The target was Regulator of G-protein signaling 1 from Percomorphaceae.

Target sequence: FFQFCSAELLLMMSLMAWGESFDRLLECKTGQLVFEDFLKTEYSDENLLFWLACKKYKKIIRVTEMTIAAKQIYTEFVQVGAPRQINIDCVTRDEISKNISQPGPNCFDRAQKLIYGLMENDCYPRFLKSETYQDLLEQAEQQ

Starting binder sequence: QKKKKKKKKKKKKKKKGKKRKFLIAAILYLIKIEARIARGNNDDDDDIIEEALEMLRLFFKAAR

Predicted structure:
Amino acid sequence: FFQFCSAELLLMMSLMAWGESFDRLLECKTGQLVFEDFLKTEYSDENLLFWLACKKYKKIIRVTEMTIAAKQIYTEFVQVGAPRQINIDCVTRDEISKNISQPGPNCFDRAQKLIYGLMENDCYPRFLKSETYQDLLEQAEQQ
Amino acid sequence: QKKKKKKKKKKKKKKKGKKRKFLIAAILYLIKIEARIARGNNDDDDDIIEEALEMLRLFFKAAR
């Protein structure tokens, strides 16, 4: 089926997929980068950066690498006063703090889900209405 | 003075519009590349997309 798609049709299908769900936008590396730039104008790009760091973290197999990565994520995004502190409740933050010395693969799962929901319910709908996304759709239709 | 300010503002708006038009075209081009690479399974393609994504990142910085 995909063997018969033109480059212009693939382009349009990709852009429409971004509008179908937040998952489809985040599956696309170009989509992630465009969305990241939008989040910078909203002063909330730490949310996507944290989400991506958690995704990478869950792929780590070695315990020593996992422990190092977990502490880096905690220091950058989670602890109070972190340079890219994400907006999560104190209960969620405290649970991460309790486990950070011996982190498992699920150490950040609750926080990652909360941040995903914050983006999906707030910034993602605004991105779909943004000048950038609308310009991309308009220009793709003219090709 | 008023004509000079109006002309300078119009020129700055035209330059900003050129940068944005180029940025949109670059994004569209990268979406096409990424979609084609997803249909092919080649490790060299991953390096190509990452290099192009870095160039787009630089374009975003320049557009600000």

Binding was never measured; all structures and outcomes described here were computed by structure prediction.

## Variant 1

The first replacements were R36->V + E50->Q. R36, in the binder's first helix, grazed target A7 and L10, while E50, in its second, formed a salt bridge with target K29. When these were introduced, predicted binding held roughly steady, and the starting design remained the reference. V36 rested against A7, binder A35 met L10, and Q50 only brushed K29, suggesting that the bridge was dispensable here.

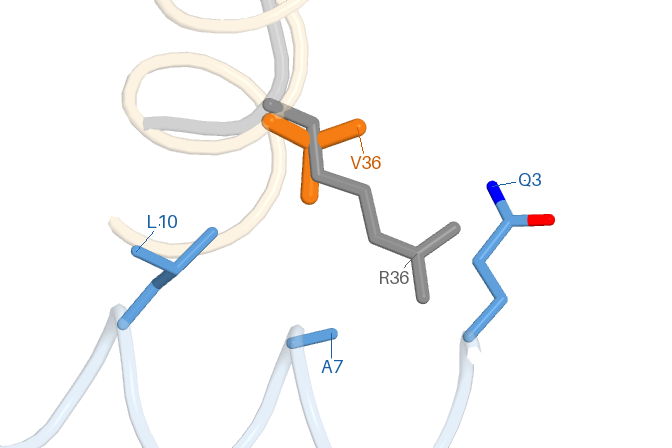
R36->V beside target Q3, A7 and L10, with the old side chain gray, the new one orange and target residues blue. In every panel, a dashed line is a polar contact in that particular model; a bond that most other predictions lack is treated as absent in the text.

## Variant 2

In I24->A + A35->E + R39->A + R64->K, the first-helix residue I24 had lain against target D135, L136 and Q139, A35 near L10 and S14, and R39 against F2 and L10. The terminal R64 had paired with target D37. The set rendered the binder far less potent in prediction. No reliable binding arrangement emerged; lost hydrophobic bulk at position 24 was one possible cause.

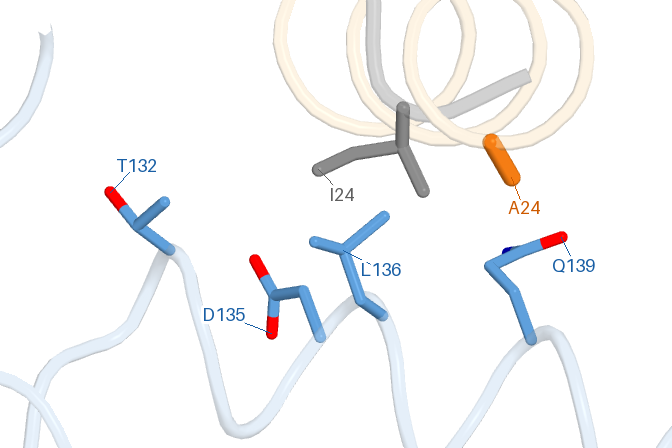
I24->A with target T132, D135, L136 and Q139.

## Variant 3

K32->Q + R39->A altered a lysine that touched target L11 and hydrogen-bonded to Q143, and an arginine bonded to the target's F2 backbone. Following these replacements, the complex showed essentially unchanged predicted binding. Q32 lay against A7 and L11, and A39 made no lasting contact, so neither original hydrogen bond appeared essential.

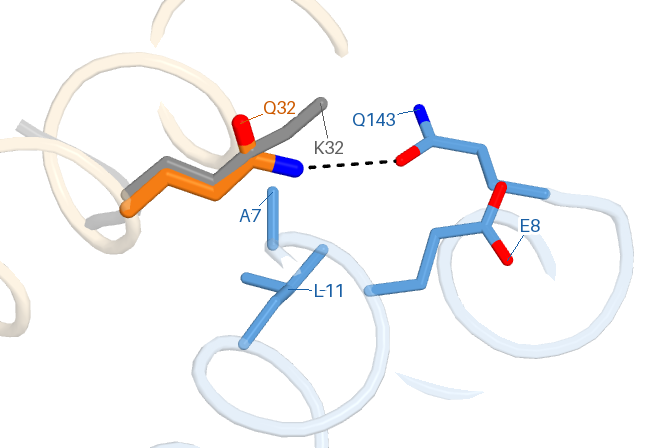
K32->Q with target A7, E8, L11 and Q143.

## Variant 4

R20->I + R39->A again removed the F2 contact, along with the first-helix arginine that bridged to target E131 and D135 and hydrogen-bonded to T132. Modelled binding dropped sharply, and the binder could not be placed with confidence. Since R39->A had been tolerated in variant 3, the loss of charge pairing at position 20 was the likelier cause.

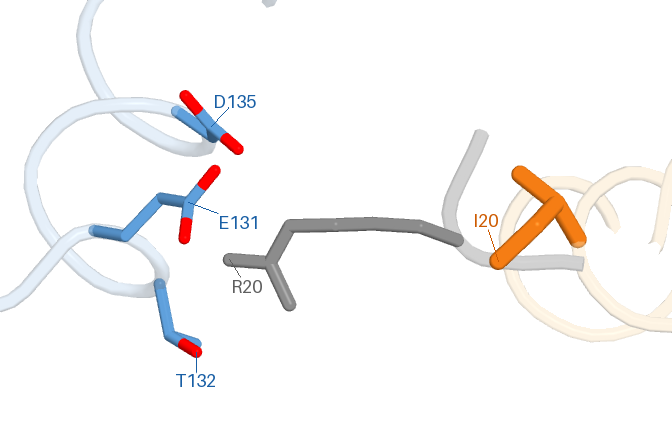
R20->I, superposed on the reference, with target E131, T132 and D135.

## Variant 5

R20->E + I27->V + L30->F + R64->W changed both arginines that paired with target aspartates, together with I27, which sat against target V34 and L136, and L30, which grazed T30. Predicted affinity for this variant went down. V27 and F30 kept similar contacts, but E20 faced the like-charged D135, and W64 touched D37 without a salt bridge. Poorer charge complementarity was a plausible explanation.

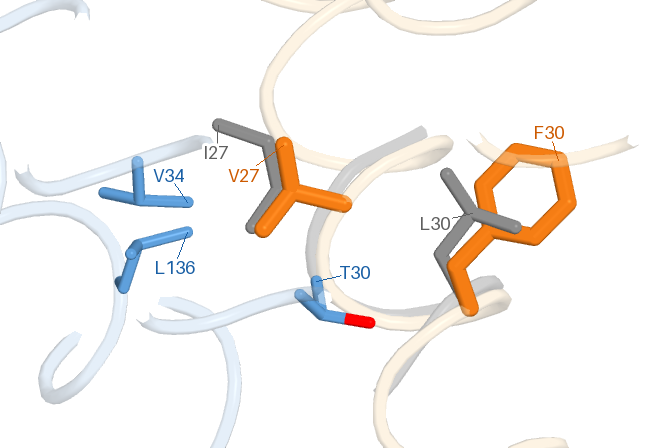
I27->V + L30->F with target T30, V34 and L136.

## Variant 6

I24->S + L28->K + K32->Q + R64->K involved the binder's I24 and L28, which shared target L136 and Q139, as well as the K32 bond to Q143 and the R64 bridge to D37. Predicted binding suffered severely, leaving no credible model of the complex. As in variant 2, a small residue at position 24 may have left L136 poorly covered, although it was not tested alone.

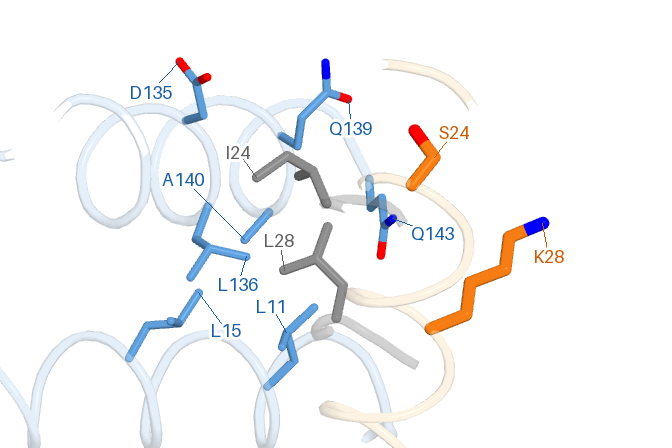
L28->K + I24->S, superposed on the reference, with target L11, L136 and Q139.

## Variant 7

R20->N + R57->F replaced the partner of target E131 and D135 and a second-helix arginine that lay on target L33 and bridged to E36. When the pair was introduced, predicted binding declined. N20 made no stable contact, and F57 retained only L33. Binder E50 and L53 also lost target K29, suggesting that the second helix had shifted as the salt bridges disappeared.

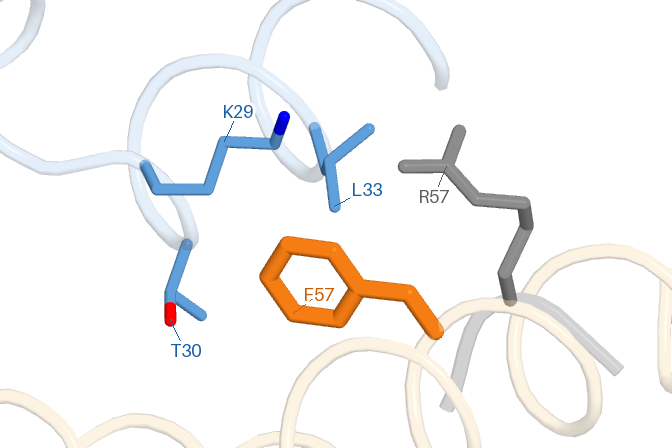
R57->F, with the earlier binder superposed on the new pose, beside target K29, T30 and L33.

## Variant 8

L28->K + L30->A changed two first-helix leucines, one against target L11, L136 and Q139, the other just reaching T30. The replacements rendered the binder more potent in prediction, and this variant became the reference.

K28 kept the L11 contact and hydrogen-bonded to Q139, as suits a long aliphatic chain with a polar tip. A30 sat against T30 and made a backbone hydrogen bond to it, perhaps because its small size allowed a closer approach. Binder I24 lost D135 and Q139, and K32 lost Q143. Neither replacement could be credited separately.

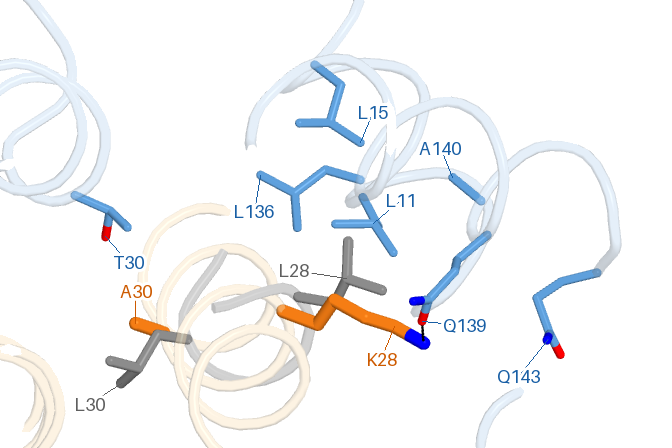
L28->K + L30->A with target L11, T30, L136 and Q139.

## Variant 9

Before K32->L + A35->L + R36->Q + F60->I, binder K32 bridged to target E8 and touched L11, A35 and R36 bordered L10, and the second-helix F60 covered L33, V34 and D37. Following the replacements, the complex showed impaired predicted binding. L32 touched only A7, L35 stayed on L10, Q36 disengaged and I60 kept only D37. Losing the E8 bridge or uncovering the hydrophobic L33 and V34 could have been responsible.

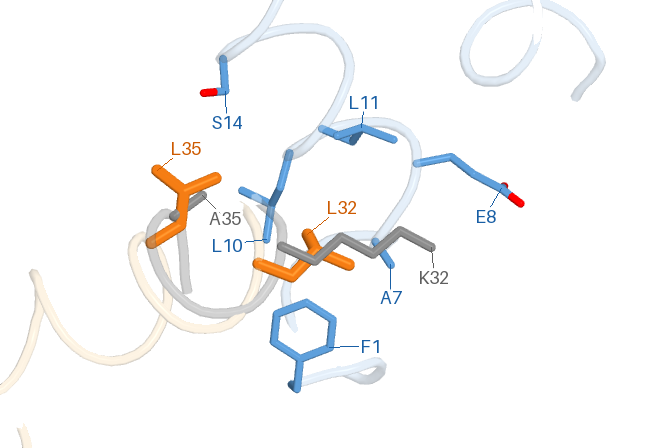
K32->L + A35->L with target A7, E8, L10 and L11.

## Variant 10

I24->A + L53->Q altered a hydrophobic residue in each binder helix: I24 touched target L136, and L53 lay across K29, T30 and L33. Modelled binding fell steeply, with no dependable placement of the binder. Shortening one side chain and making the other polar probably weakened both hydrophobic contacts.

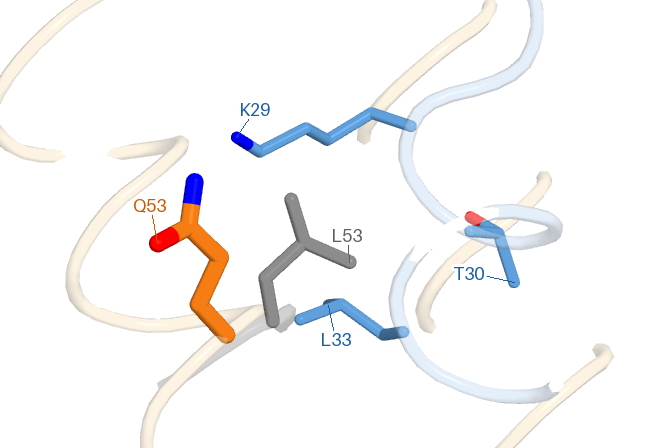
L53->Q with target K29, T30 and L33.

## Variant 11

In K16->R + I27->L + I31->L + F60->L, binder K16 had no regular partner. I27 had contacted target V34 and L136; I31 had met L11, L15, W18 and T30; and F60 had covered L33, V34 and D37. Predicted affinity went up, and this variant became the reference.

L27 now spanned target L11 and L136, while L31 lay among L10, L11, S14 and T30. L60 preserved the phenylalanine's contacts, and R16 remained unengaged. Nearby, binder L23 took over L136 from I24, which met Q139, and R20 lost contacts with E131. Leucine branches farther from the backbone than isoleucine and may have fitted this surface better, though no replacement was isolated.

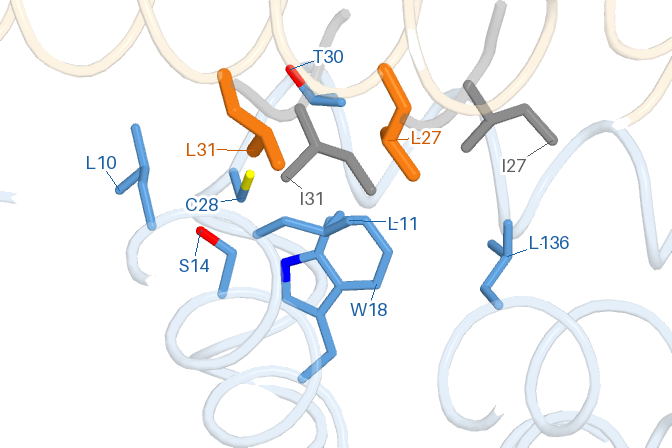
I31->L + I27->L with target L10, L11, S14, T30 and L136.

## Variant 12

R20->I + A25->E removed the salt bridge to target D135 and added a charge at a first-helix position with no steady contact. Predicted binding was largely unaffected, and the reference was kept. I20 rested on D135 and Q139, and E25 skimmed Q143. The contrast with variant 4 suggested that R20 mattered less once its contacts with E131 had receded.

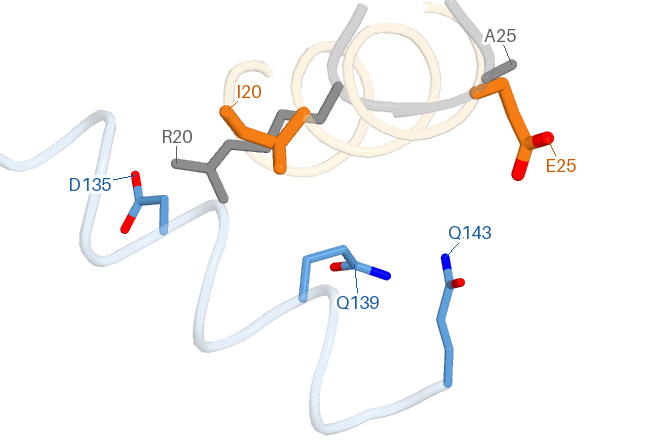
R20->I + A25->E with target D135, Q139 and Q143.

## Variant 13

K32->Q + R64->K changed a lysine that now only grazed target L10 and the terminal arginine that bridged to D37 and touched T41. When these were introduced, predicted binding held about level. Q32 settled against L10, while K64 kept both partners and added a hydrogen bond to the D37 backbone. Either positive side chain seemed adequate there.

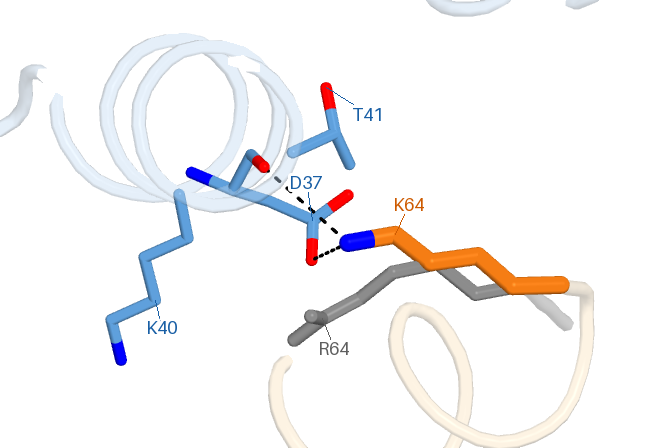
R64->K with target D37, K40 and T41.

## Variant 14

R20->M + R39->L replaced the arginines contacting target D135 and Q3, respectively. This rendered the binder neither clearly more nor less potent in prediction. M20 lay against Q139, and L39 retained Q3. Binder R16 formed a bridge to D135, possibly compensating for the one removed.

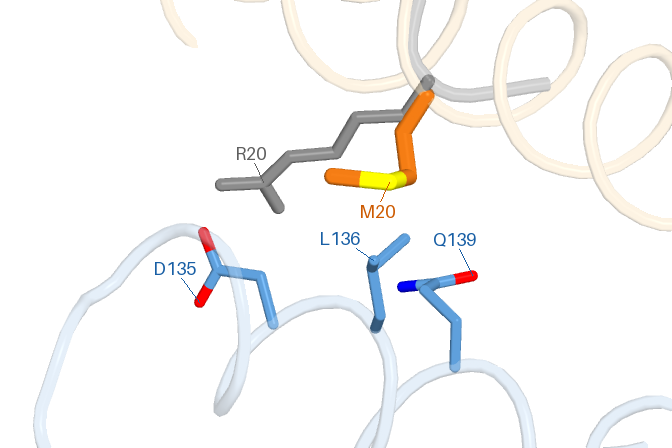
R20->M with target D135, L136 and Q139.

## Variant 15

E34->F + K61->F involved a first-helix glutamate that touched target C28 and hydrogen-bonded to the backbone of K29 and T30 and to the T30 side chain. Binder K61 merely brushed target D37. Following these replacements, the complex showed severely impaired predicted binding and no well-defined arrangement. The glutamate probably capped the start of a target helix by accepting bonds from exposed backbone amides, which phenylalanine cannot do.

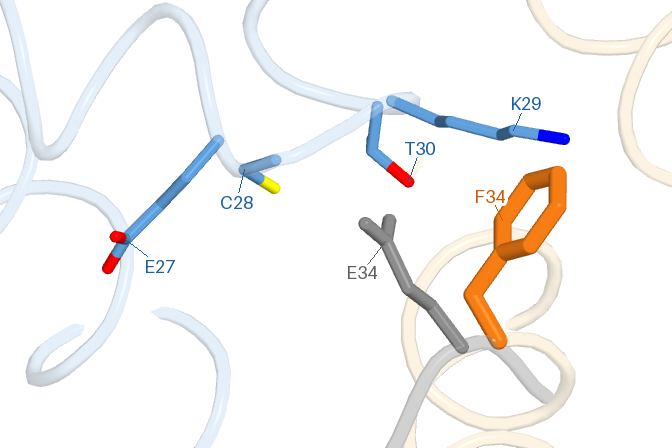
E34->F, superposed on the reference, with target C28, K29 and T30.

## Variant 16

L27->I + A30->H + E34->I + E50->Q changed the same glutamate, along with L27 on target L11 and L136, A30 near T30, and E50, the partner of K29. Modelled binding dropped markedly, and the binder's position was uncertain. I27 and Q50 had been accommodated in earlier designs, which pointed to the lost E34 hydrogen bonds or to crowding by H30.

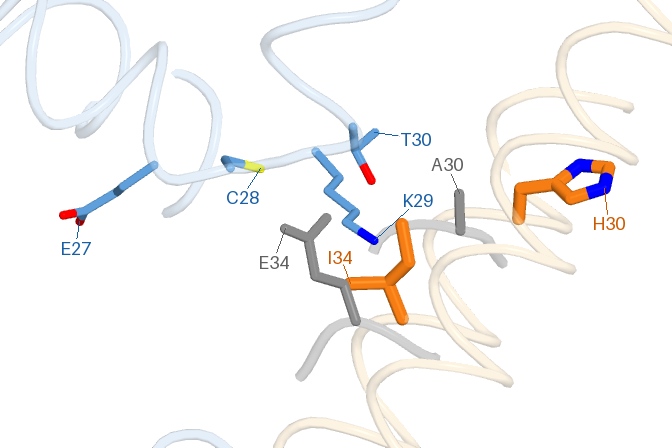
E34->I + A30->H, superposed on the reference, with target C28, K29 and T30.

## Variant 17

L31->H + R39->M altered the leucine nestled among target L10, L11, S14 and T30, and the arginine touching Q3. Predicted affinity went down sharply. H31 kept L10 and hydrogen-bonded to S14 but lost L11 and T30, while M39 scarcely reached Q3. Position 39 had tolerated other residues, so the likelier problem was a polar ring in a largely hydrophobic site, which its new hydrogen bond did not offset.

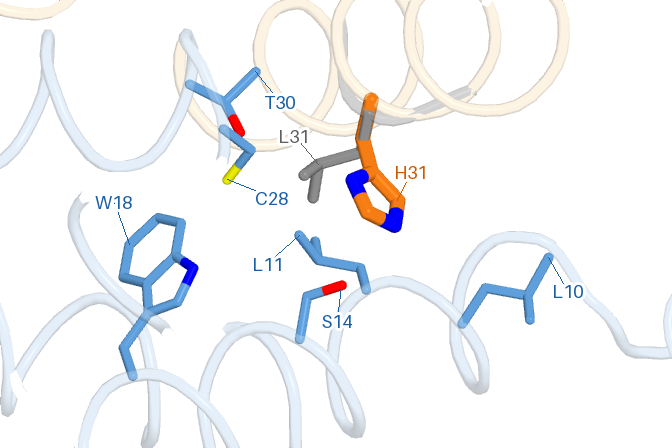
L31->H with target L10, L11, S14 and T30.

## Variant 18

K28->E + L31->N + E34->D + R64->A changed the L31 and E34 contacts just described and the bridge to target D37. It also replaced K28, which by now touched target A7 and L11, bridged to E8 and hydrogen-bonded to Q143. Predicted binding suffered heavily, and no convincing complex was obtained. Repulsion from E8, a polar residue at position 31, the shorter reach of aspartate and the lost terminal charge could each have contributed.

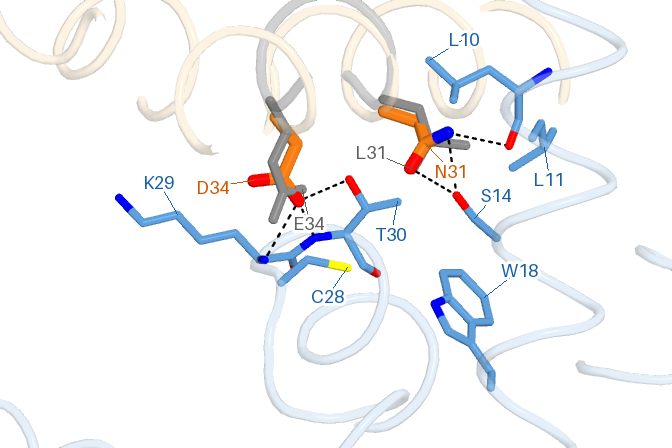
E34->D + L31->N, superposed on the reference, with target L10, L11, S14, K29 and T30.

## The final design and the target's preferences

The best design was variant 11, which carried K16->R + I27->L + L28->K + L30->A + I31->L + F60->L. Its interface was modelled with confidence, and its predicted binding exceeded that of the start.

Final binder sequence: QKKKKKKKKKKKKKKRGKKRKFLIAALKYALKIEARIARGNNDDDDDIIEEALEMLRLFLKAAR

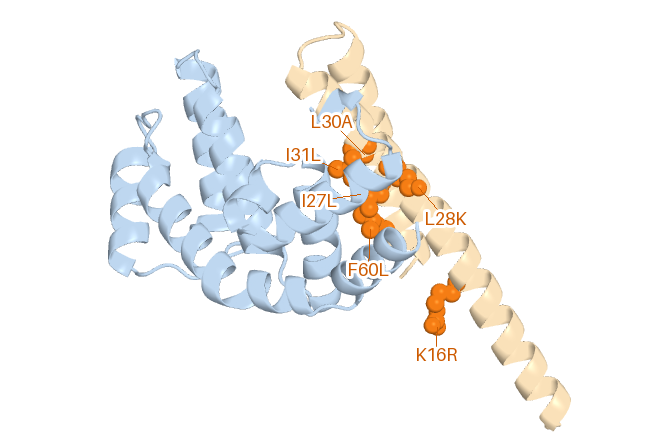
The final complex, with the target pale blue, the binder pale orange and side chains differing from the start as orange spheres.

The predictions favored a hydrophobic first-helix face, with binder L23, I24, L27 and L31 covering target L10, L11 and L136, and a second-helix face of L53, L56 and L60 around target L33. They favored glutamate at binder position 34, bonded to target K29 and T30, and the pairing of lysine at 28 with alanine at 30. Positive residues at 57 and 64 complemented target E36 and D37.

Binder positions 32 and 39 were more permissive, as was 20 in the final design. The changes to avoid, judging from variants that always combined several replacements, were small residues at 24, polar residues at 31 or 53, any departure from glutamate at 34, and negative charges facing target E8 or D135.